Interviewer: Our binder covers a largely helical, hydrophobic surface, edged with arginines, on a helix-turn-helix domain protein from Planctomycetia.

The target is: MTPTRPRRPILADPASTRPAIPPEAPHGIEPMLSIADLARVLAVSRRLIERERAAGRLPRPDLQMGRCPRWRAETIRRWIETGGRA

The starting minibinder is: EDFAALFDDDGDGGEELLRRVMIFTLSLYLDLLDNKGSPNAKEVAKKFLKKFKKGMKKQKREFRERGFSDEDVERLFRMWERQFRELLKALQ

Predicted starting complex, target first:
């Protein structure tokens, strides 16, 4: 007498090997805008945004992680209040 | 498609006009984010779209006065309106 194996294996979710803790910060913290965010919102290329930054027509980033600048919403609002002057 | 070349002329006001559009659009976007989670999402979207179109009407006129062709103005502003509508859909 040979015992039979279970009919169907339980499917393991391949993503179950990933950390359970999400890597992102909670929502509700002041948003940081990236070059990609500006390009998306303004419907222009990232190249245009980078050109405007290099020309000094964007505000100084609040955070620079290597080549990844970030702006707080507050920084962008202040820049707007000055008419976007550089 | 990248239309940055429309603003790369050594014209004396193209960059200023672009800056005004950028400031206006970002101002509305930040205000829109402040309304995220509103119980009246459809009403908020209608209100912000109306604000966007009103402000863009003035700016389209300024672009034409600066010498941009009617074809370029309509293409640019149609693209900007399309993107703003996508931003509004993300609220709903």
């Amino acid at each position: 007498m040979t015992p039979t194996r279970p009919r169907r294996p339980i499917l393991a979710d391949p993503a179950s090997t990933r950390p359970a803790i999400p890597p992102e910060a909670p929502h509700g913290i002041e948003p940081m805008l990236s070059i990609a965010d500006l390009a998306r919102v303004l419907a222009v290329s990232r190249r245009l945004i980078e050109r405007e930054r290099a020309a000094g027509r964007l505000p100084r980033p609040d955070l620079q992680m290597g080549r990844c600048p970030r702006w707080r919403a507050e920084t962008i609002r202040r820049w707007i209040e000055t008419g976007g002057r550089a | 498609e990248d239309f940055a070349a429309l603003f790369d002329d050594d014209g004396d006001g193209g960059e200023e006009l672009l800056r005004r559009v950028m400031i206006f659009t970002l101002s509305l976007y930040l205000d829109l984010l402040d309304n995220k989670g509103s119980p009246n999402a459809k009403e908020v979207a209608k209100k912000f779209l109306k604000k966007f179109k009103k402000g863009m009407k003035k700016q389209k006129r300024e672009f034409r006065e600066r010498g941009f062709s009617d074809e370029d103005v309509e293409r640019l502003f149609r693209m900007w309106e399309r993107q703003f509508r996508e931003l509004l859909k993300a609220l709903q």

Designer: The structures and binding effects here are computed estimates that only experiments could confirm. Every replacement is in the binder, and the residues it touches are the target's. Each variant is compared with the baseline, the best design so far.

Interviewer: Binder A4 touches target L48; L26 sits against L38, L42 and I76; Q83 meets A43 and hydrogen-bonds to R40's backbone. Can A4W, L26I and Q83W be regarded as beneficial?

Designer: No, they are predicted to be highly detrimental. No reliable bound arrangement emerges. Two tryptophans may crowd the interface, though no replacement can be singled out.

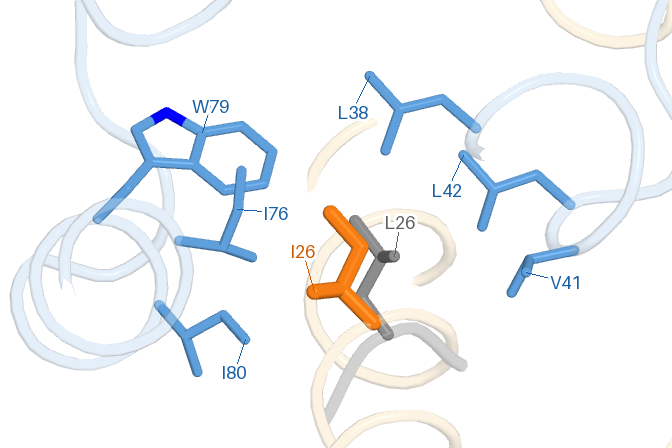
L26I overlaid on the baseline pose, with the old side chain gray, the new one orange, and target residues including L38, L42 and I76 blue. Dashes in these pictures mark polar contacts in a single prediction; the text goes by what most predictions agree on, which may be fewer bonds.

Interviewer: A4 touches L48, E15 forms a salt bridge with R57, and L30 rests on I76 and R77. Would A4F, E15Q and L30Q tighten or loosen the grip?

Designer: Loosen it greatly, by prediction, leaving the binder's placement uncertain. Losing both a charge pair and a hydrophobic contact could explain that.

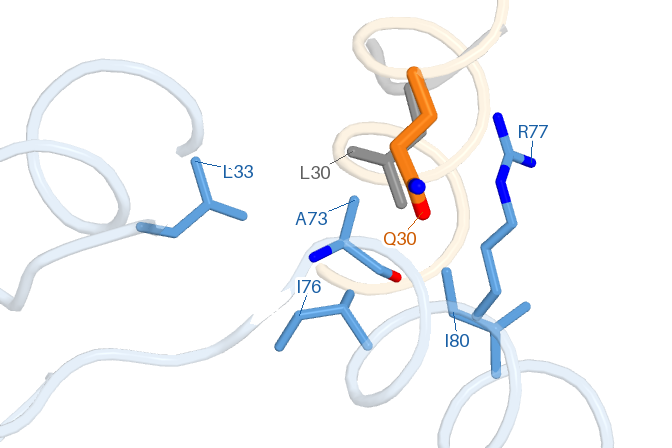
L30Q overlaid on the baseline pose, near target A73, I76 and R77.

Interviewer: Next come A4D, F7I and L88V. Of the old residues, only A4 has a steady partner, L48. Is binding stronger or weaker?

Designer: Stronger, as modelled, and all three enter the baseline. D4 keeps L48, hydrogen-bonds to S45 and pairs with R47. An acid plausibly suits this basic edge, although the other replacements may contribute without steady contacts.

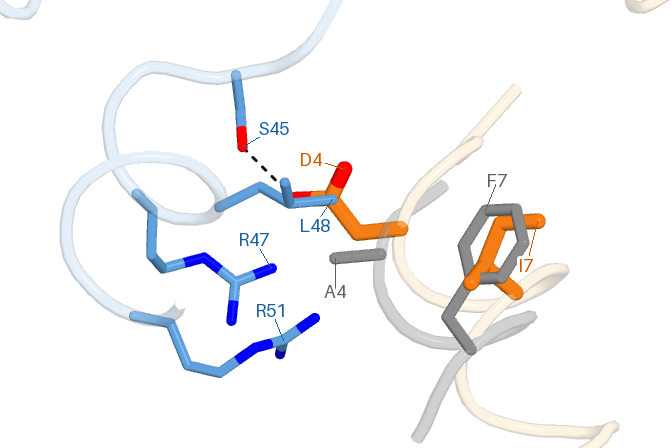
A4D and F7I, with target S45, R47, L48 and R51.

Interviewer: M79 grazes A43, and W80 hydrogen-bonds to L42's backbone. Characterise the effect of M79A with W80N.

Designer: Favourable: predicted binding improves, and both are kept. The new residues only brush the target, while binder E15, L18 and M22 gain packing against R57, E52 and W79 respectively. Smaller side chains on the binder's fourth helix may let its second settle closer.

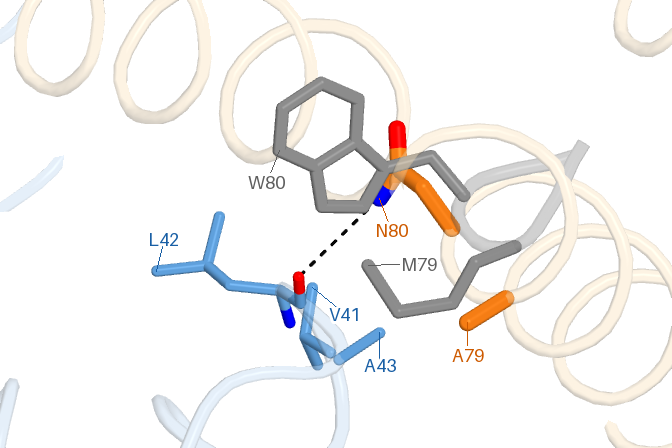
W80N and M79A beside target V41, L42 and A43.

Interviewer: G14 has no steady partner, I23 covers W79, I80 and G83, and N80 brushes L42 and A43. Are G14Q, I23F and N80M beneficial?

Designer: No, computed binding is far worse. F23 adds G84, Q14 finds no partner and M80 stays marginal. Binder R19 and M22 lose packing against G84 and W79 respectively, but the contacts don't reveal which replacement is responsible.

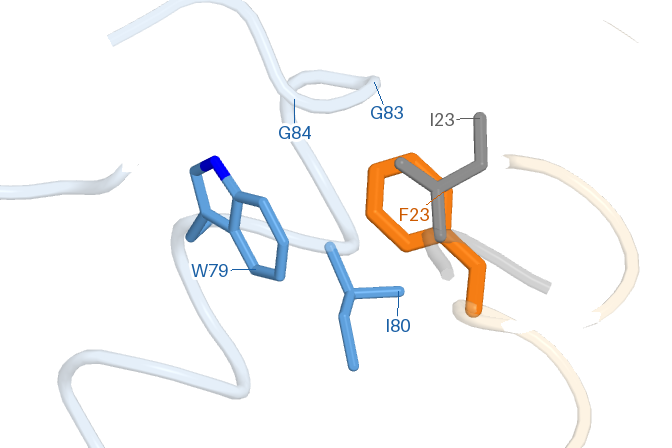
I23F beside target W79, I80, G83 and G84.

Interviewer: M22 lies against L42 and W79, while Q83 holds R40 and A43. Would M22V with Q83M tighten or loosen the grip?

Designer: Loosen it sharply, in a prediction that finds no dependable pose. Valine may lack the reach, and methionine cannot reproduce glutamine's side-chain hydrogen bonding.

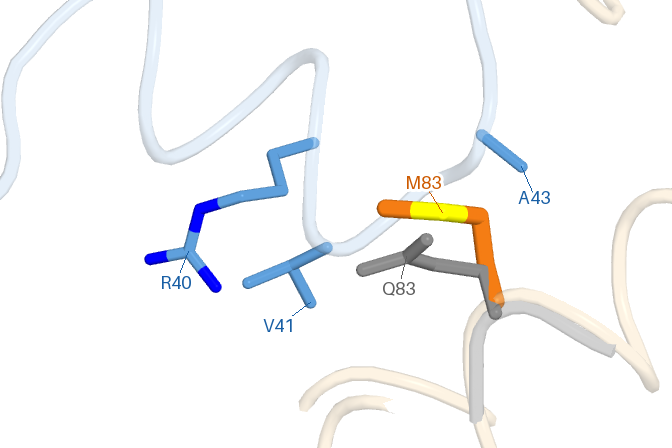
Q83M overlaid on the baseline pose, near target R40, V41 and A43.

Interviewer: R19 hydrogen-bonds to G83's backbone and touches G84, close to the similarly charged target R85. L87 touches V41. With R19D and L87A, stronger or weaker?

Designer: Much weaker, as computed, with no settled placement. Any relief of charge repulsion is presumably outweighed by shortening two contacting side chains.

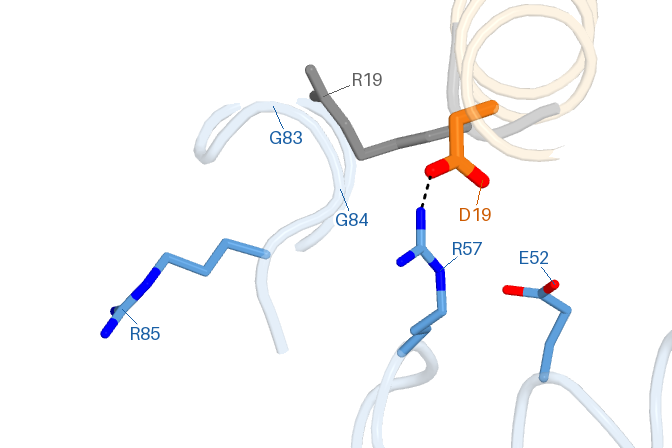
R19D with target R57, G83, G84 and R85.

Interviewer: T25 rests on V41 and L42, while K36, in a binder loop, has no steady contact. Characterise T25R with K36M.

Designer: Very unfavourable: modelled binding suffers. R25 hydrogen-bonds to L42's backbone but leaves V41, M36 grazes H27, and binder I23 loses I80. A long, charged side chain may fit this hydrophobic spot poorly.

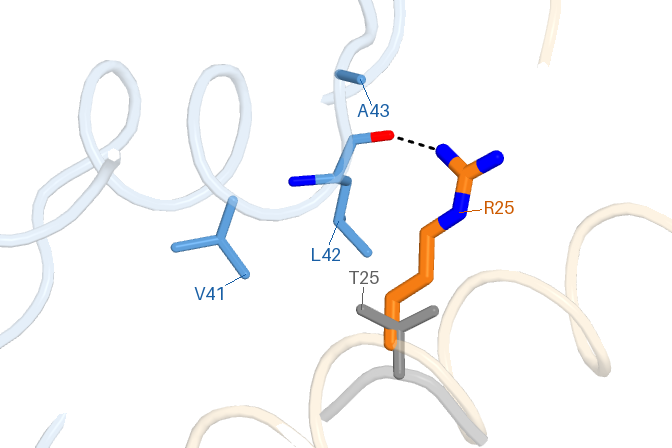
T25R near target V41, L42 and A43, with the old binder overlaid on the new pose.

Interviewer: L18 touches L48 and E52, and I23 covers W79, I80 and G83. Can L18R with I23V be considered beneficial?

Designer: No, the pair is predicted to be detrimental. R18 forms a salt bridge with E52 but leaves L48 and approaches the positive R57, while V23 loses G83. The new charge pair apparently cannot repay those costs.

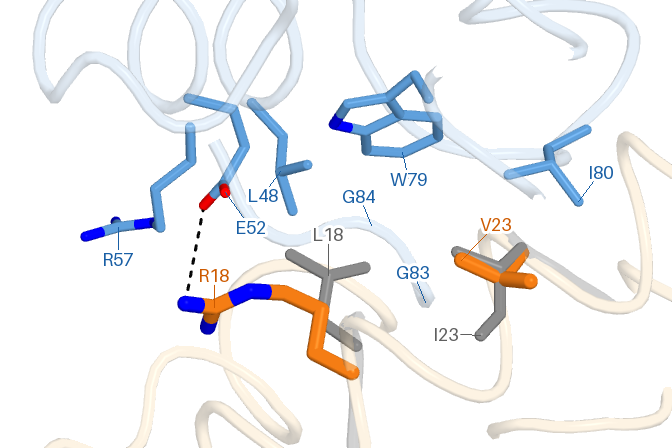
I23V and L18R with target L48, E52, R57, W79 and I80.

Interviewer: With L18 on L48 and E52, and Y29 on V41, would L18V and Y29K tighten or loosen the hold?

Designer: Loosen it severely, the prediction suggests, and no convincing complex forms. Both replacements probably remove useful hydrophobic packing.

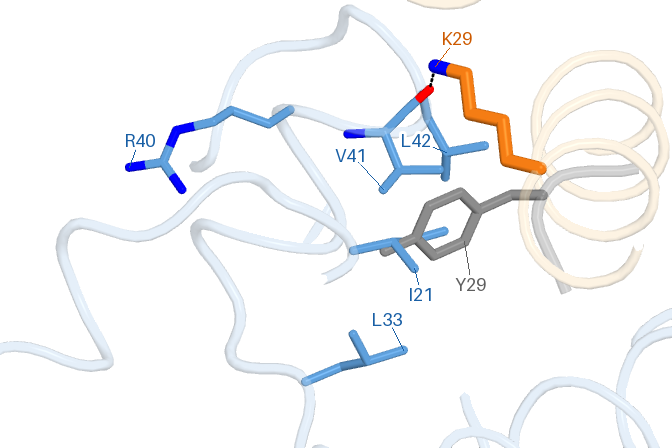
Y29K with target L33, R40, V41 and L42.

Interviewer: L18Y replaces that same leucine, and K36H the unengaged loop lysine. Stronger or weaker?

Designer: Far weaker, by prediction. Y18 keeps L48 but loses E52, H36 stays unengaged, and binder E15 loses packing against R57. The ring may be too bulky here.

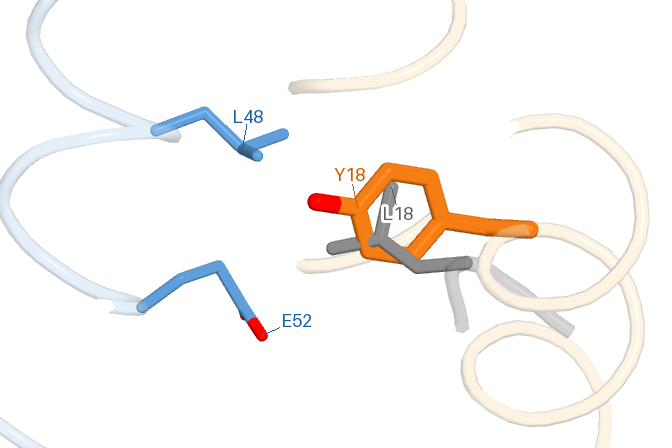
L18Y beside target L48 and E52.

Interviewer: F3 sits on V44, and E15 pairs with R57. How would you characterise F3E with E15S?

Designer: Unfavourable: expected binding suffers greatly. E3 has no steady contact, S15 hardly reaches R57, and the binder shifts, losing its D8 salt bridge to R51. The old residues may jointly anchor this end.

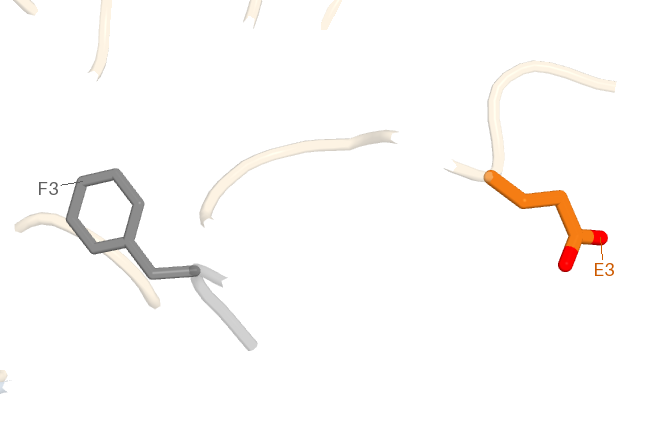
F3E, with the old binder overlaid on the new pose and no target residue near enough to draw.

Interviewer: E15 pairs with R57, and L26 nestles among L38, V41, L42 and I76. Do E15K and L26F benefit engagement?

Designer: No, they are computed to be very harmful. K15 puts a positive charge beside R57. F26 gains I80 while binder I23 loses it. Repulsion, crowding or both could be responsible.

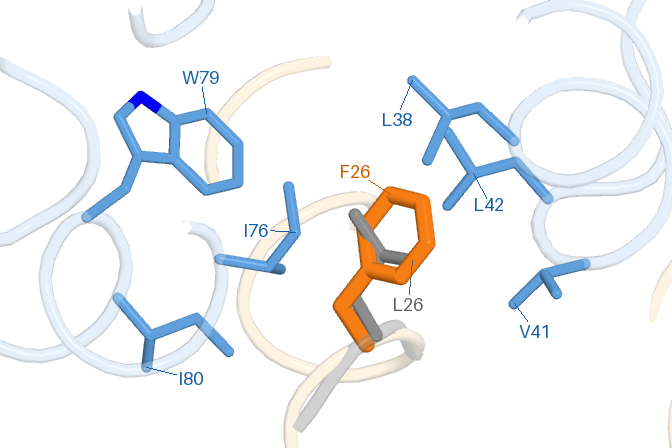
L26F among target L38, L42, I76 and I80, with the old binder overlaid on the new pose.

Interviewer: I23 covers W79, I80 and G83, and T25 meets V41 and L42. Would I23F with T25I tighten or loosen the grip?

Designer: Tighten it, as modelled, and both join the baseline. F23 extends the packing to G84, while I25 offers V41 and L42 a wholly nonpolar side chain, probably a better match. I23F also appears in a much poorer variant, so its accompanying replacements seem to matter.

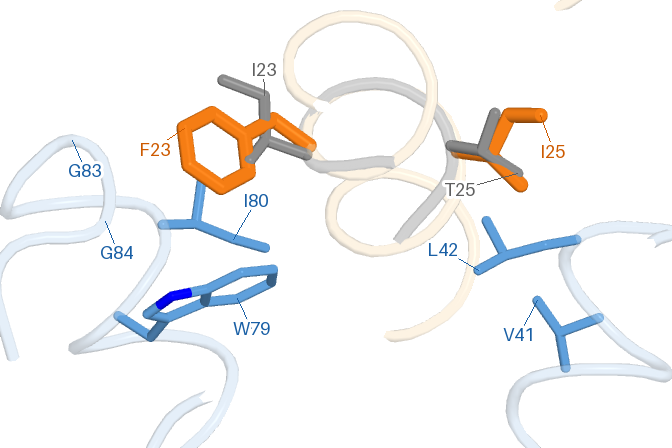
I23F and T25I with target V41, L42, W79, I80 and G84.

Interviewer: R19 hydrogen-bonds to G83's backbone, and S27 now just skims R77 and I80. With R19Q and S27A, stronger or weaker?

Designer: Neither; predicted binding is about equal, so the baseline stands. Q19 only brushes G83 and G84, while A27 rests against I80. A loss and a gain may cancel.

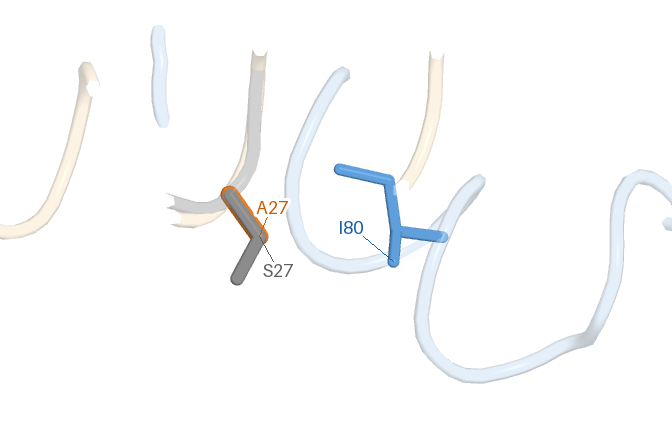
S27A beside target I80, with the old binder overlaid on the new pose.

Interviewer: D4 hydrogen-bonds to S45 and touches L48, and D31 forms a salt bridge with R77. Characterise D4Y with D31N.

Designer: Neutral: computed binding is essentially unaltered, and neither is kept. Y4 lies against V44 and L48 while binder F3 loses V44, and N31 hydrogen-bonds to R77. These look like roughly even trades.

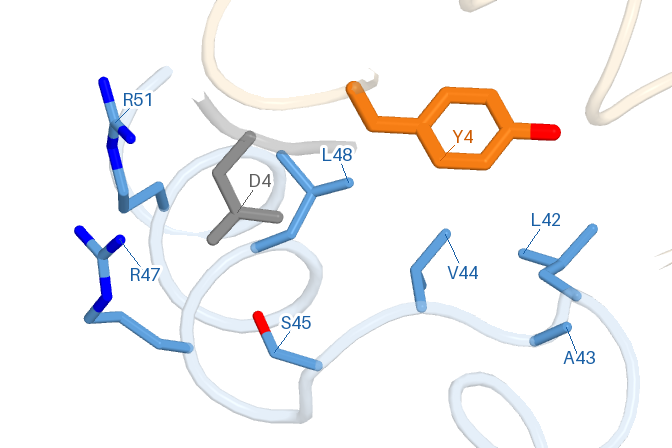
D4Y with target V44, S45, R47 and L48.

Interviewer: Which design comes out best overall?

Designer: The one carrying A4D, F7I, I23F, T25I, M79A, W80N and L88V. It is predicted to bind far better than the start, with a confidently modelled interface in which N80 hydrogen-bonds to L42's backbone.

Its sequence is: EDFDALIDDDGDGGEELLRRVMFFILSLYLDLLDNKGSPNAKEVAKKFLKKFKKGMKKQKREFRERGFSDEDVERLFRANERQFRELVKALQ

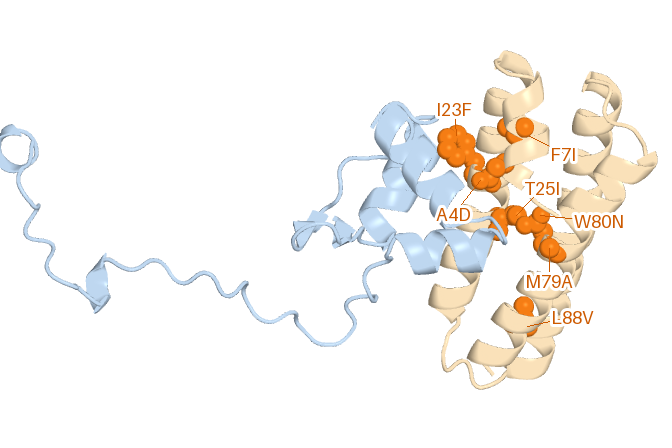
The final complex, with the target pale blue, the binder pale orange and side chains that differ from the start as orange spheres.

Interviewer: What does this target want from a binder?

Designer: The predictions favour a hydrophobic face on the binder's second helix: L18, M22, F23, I25, L26, Y29 and L30, covering target L38, V41, L42, L48, I76, W79 and I80. Binder F3 and L87 extend that packing. Around it, they favour acids facing arginines, with binder D8 on R51, E15 on R57, and D31 and D34 on R77, plus amides at binder positions 80 and 83 for backbone hydrogen bonds. Binder positions 4, 19, 27 and 31 allow some variation.

Because replacements come in groups, the cautions are inferences: avoid charges at binder positions 3, 18, 25 and 29, a positive residue facing target R57, and shortening or reshaping binder L18, M22 or L26.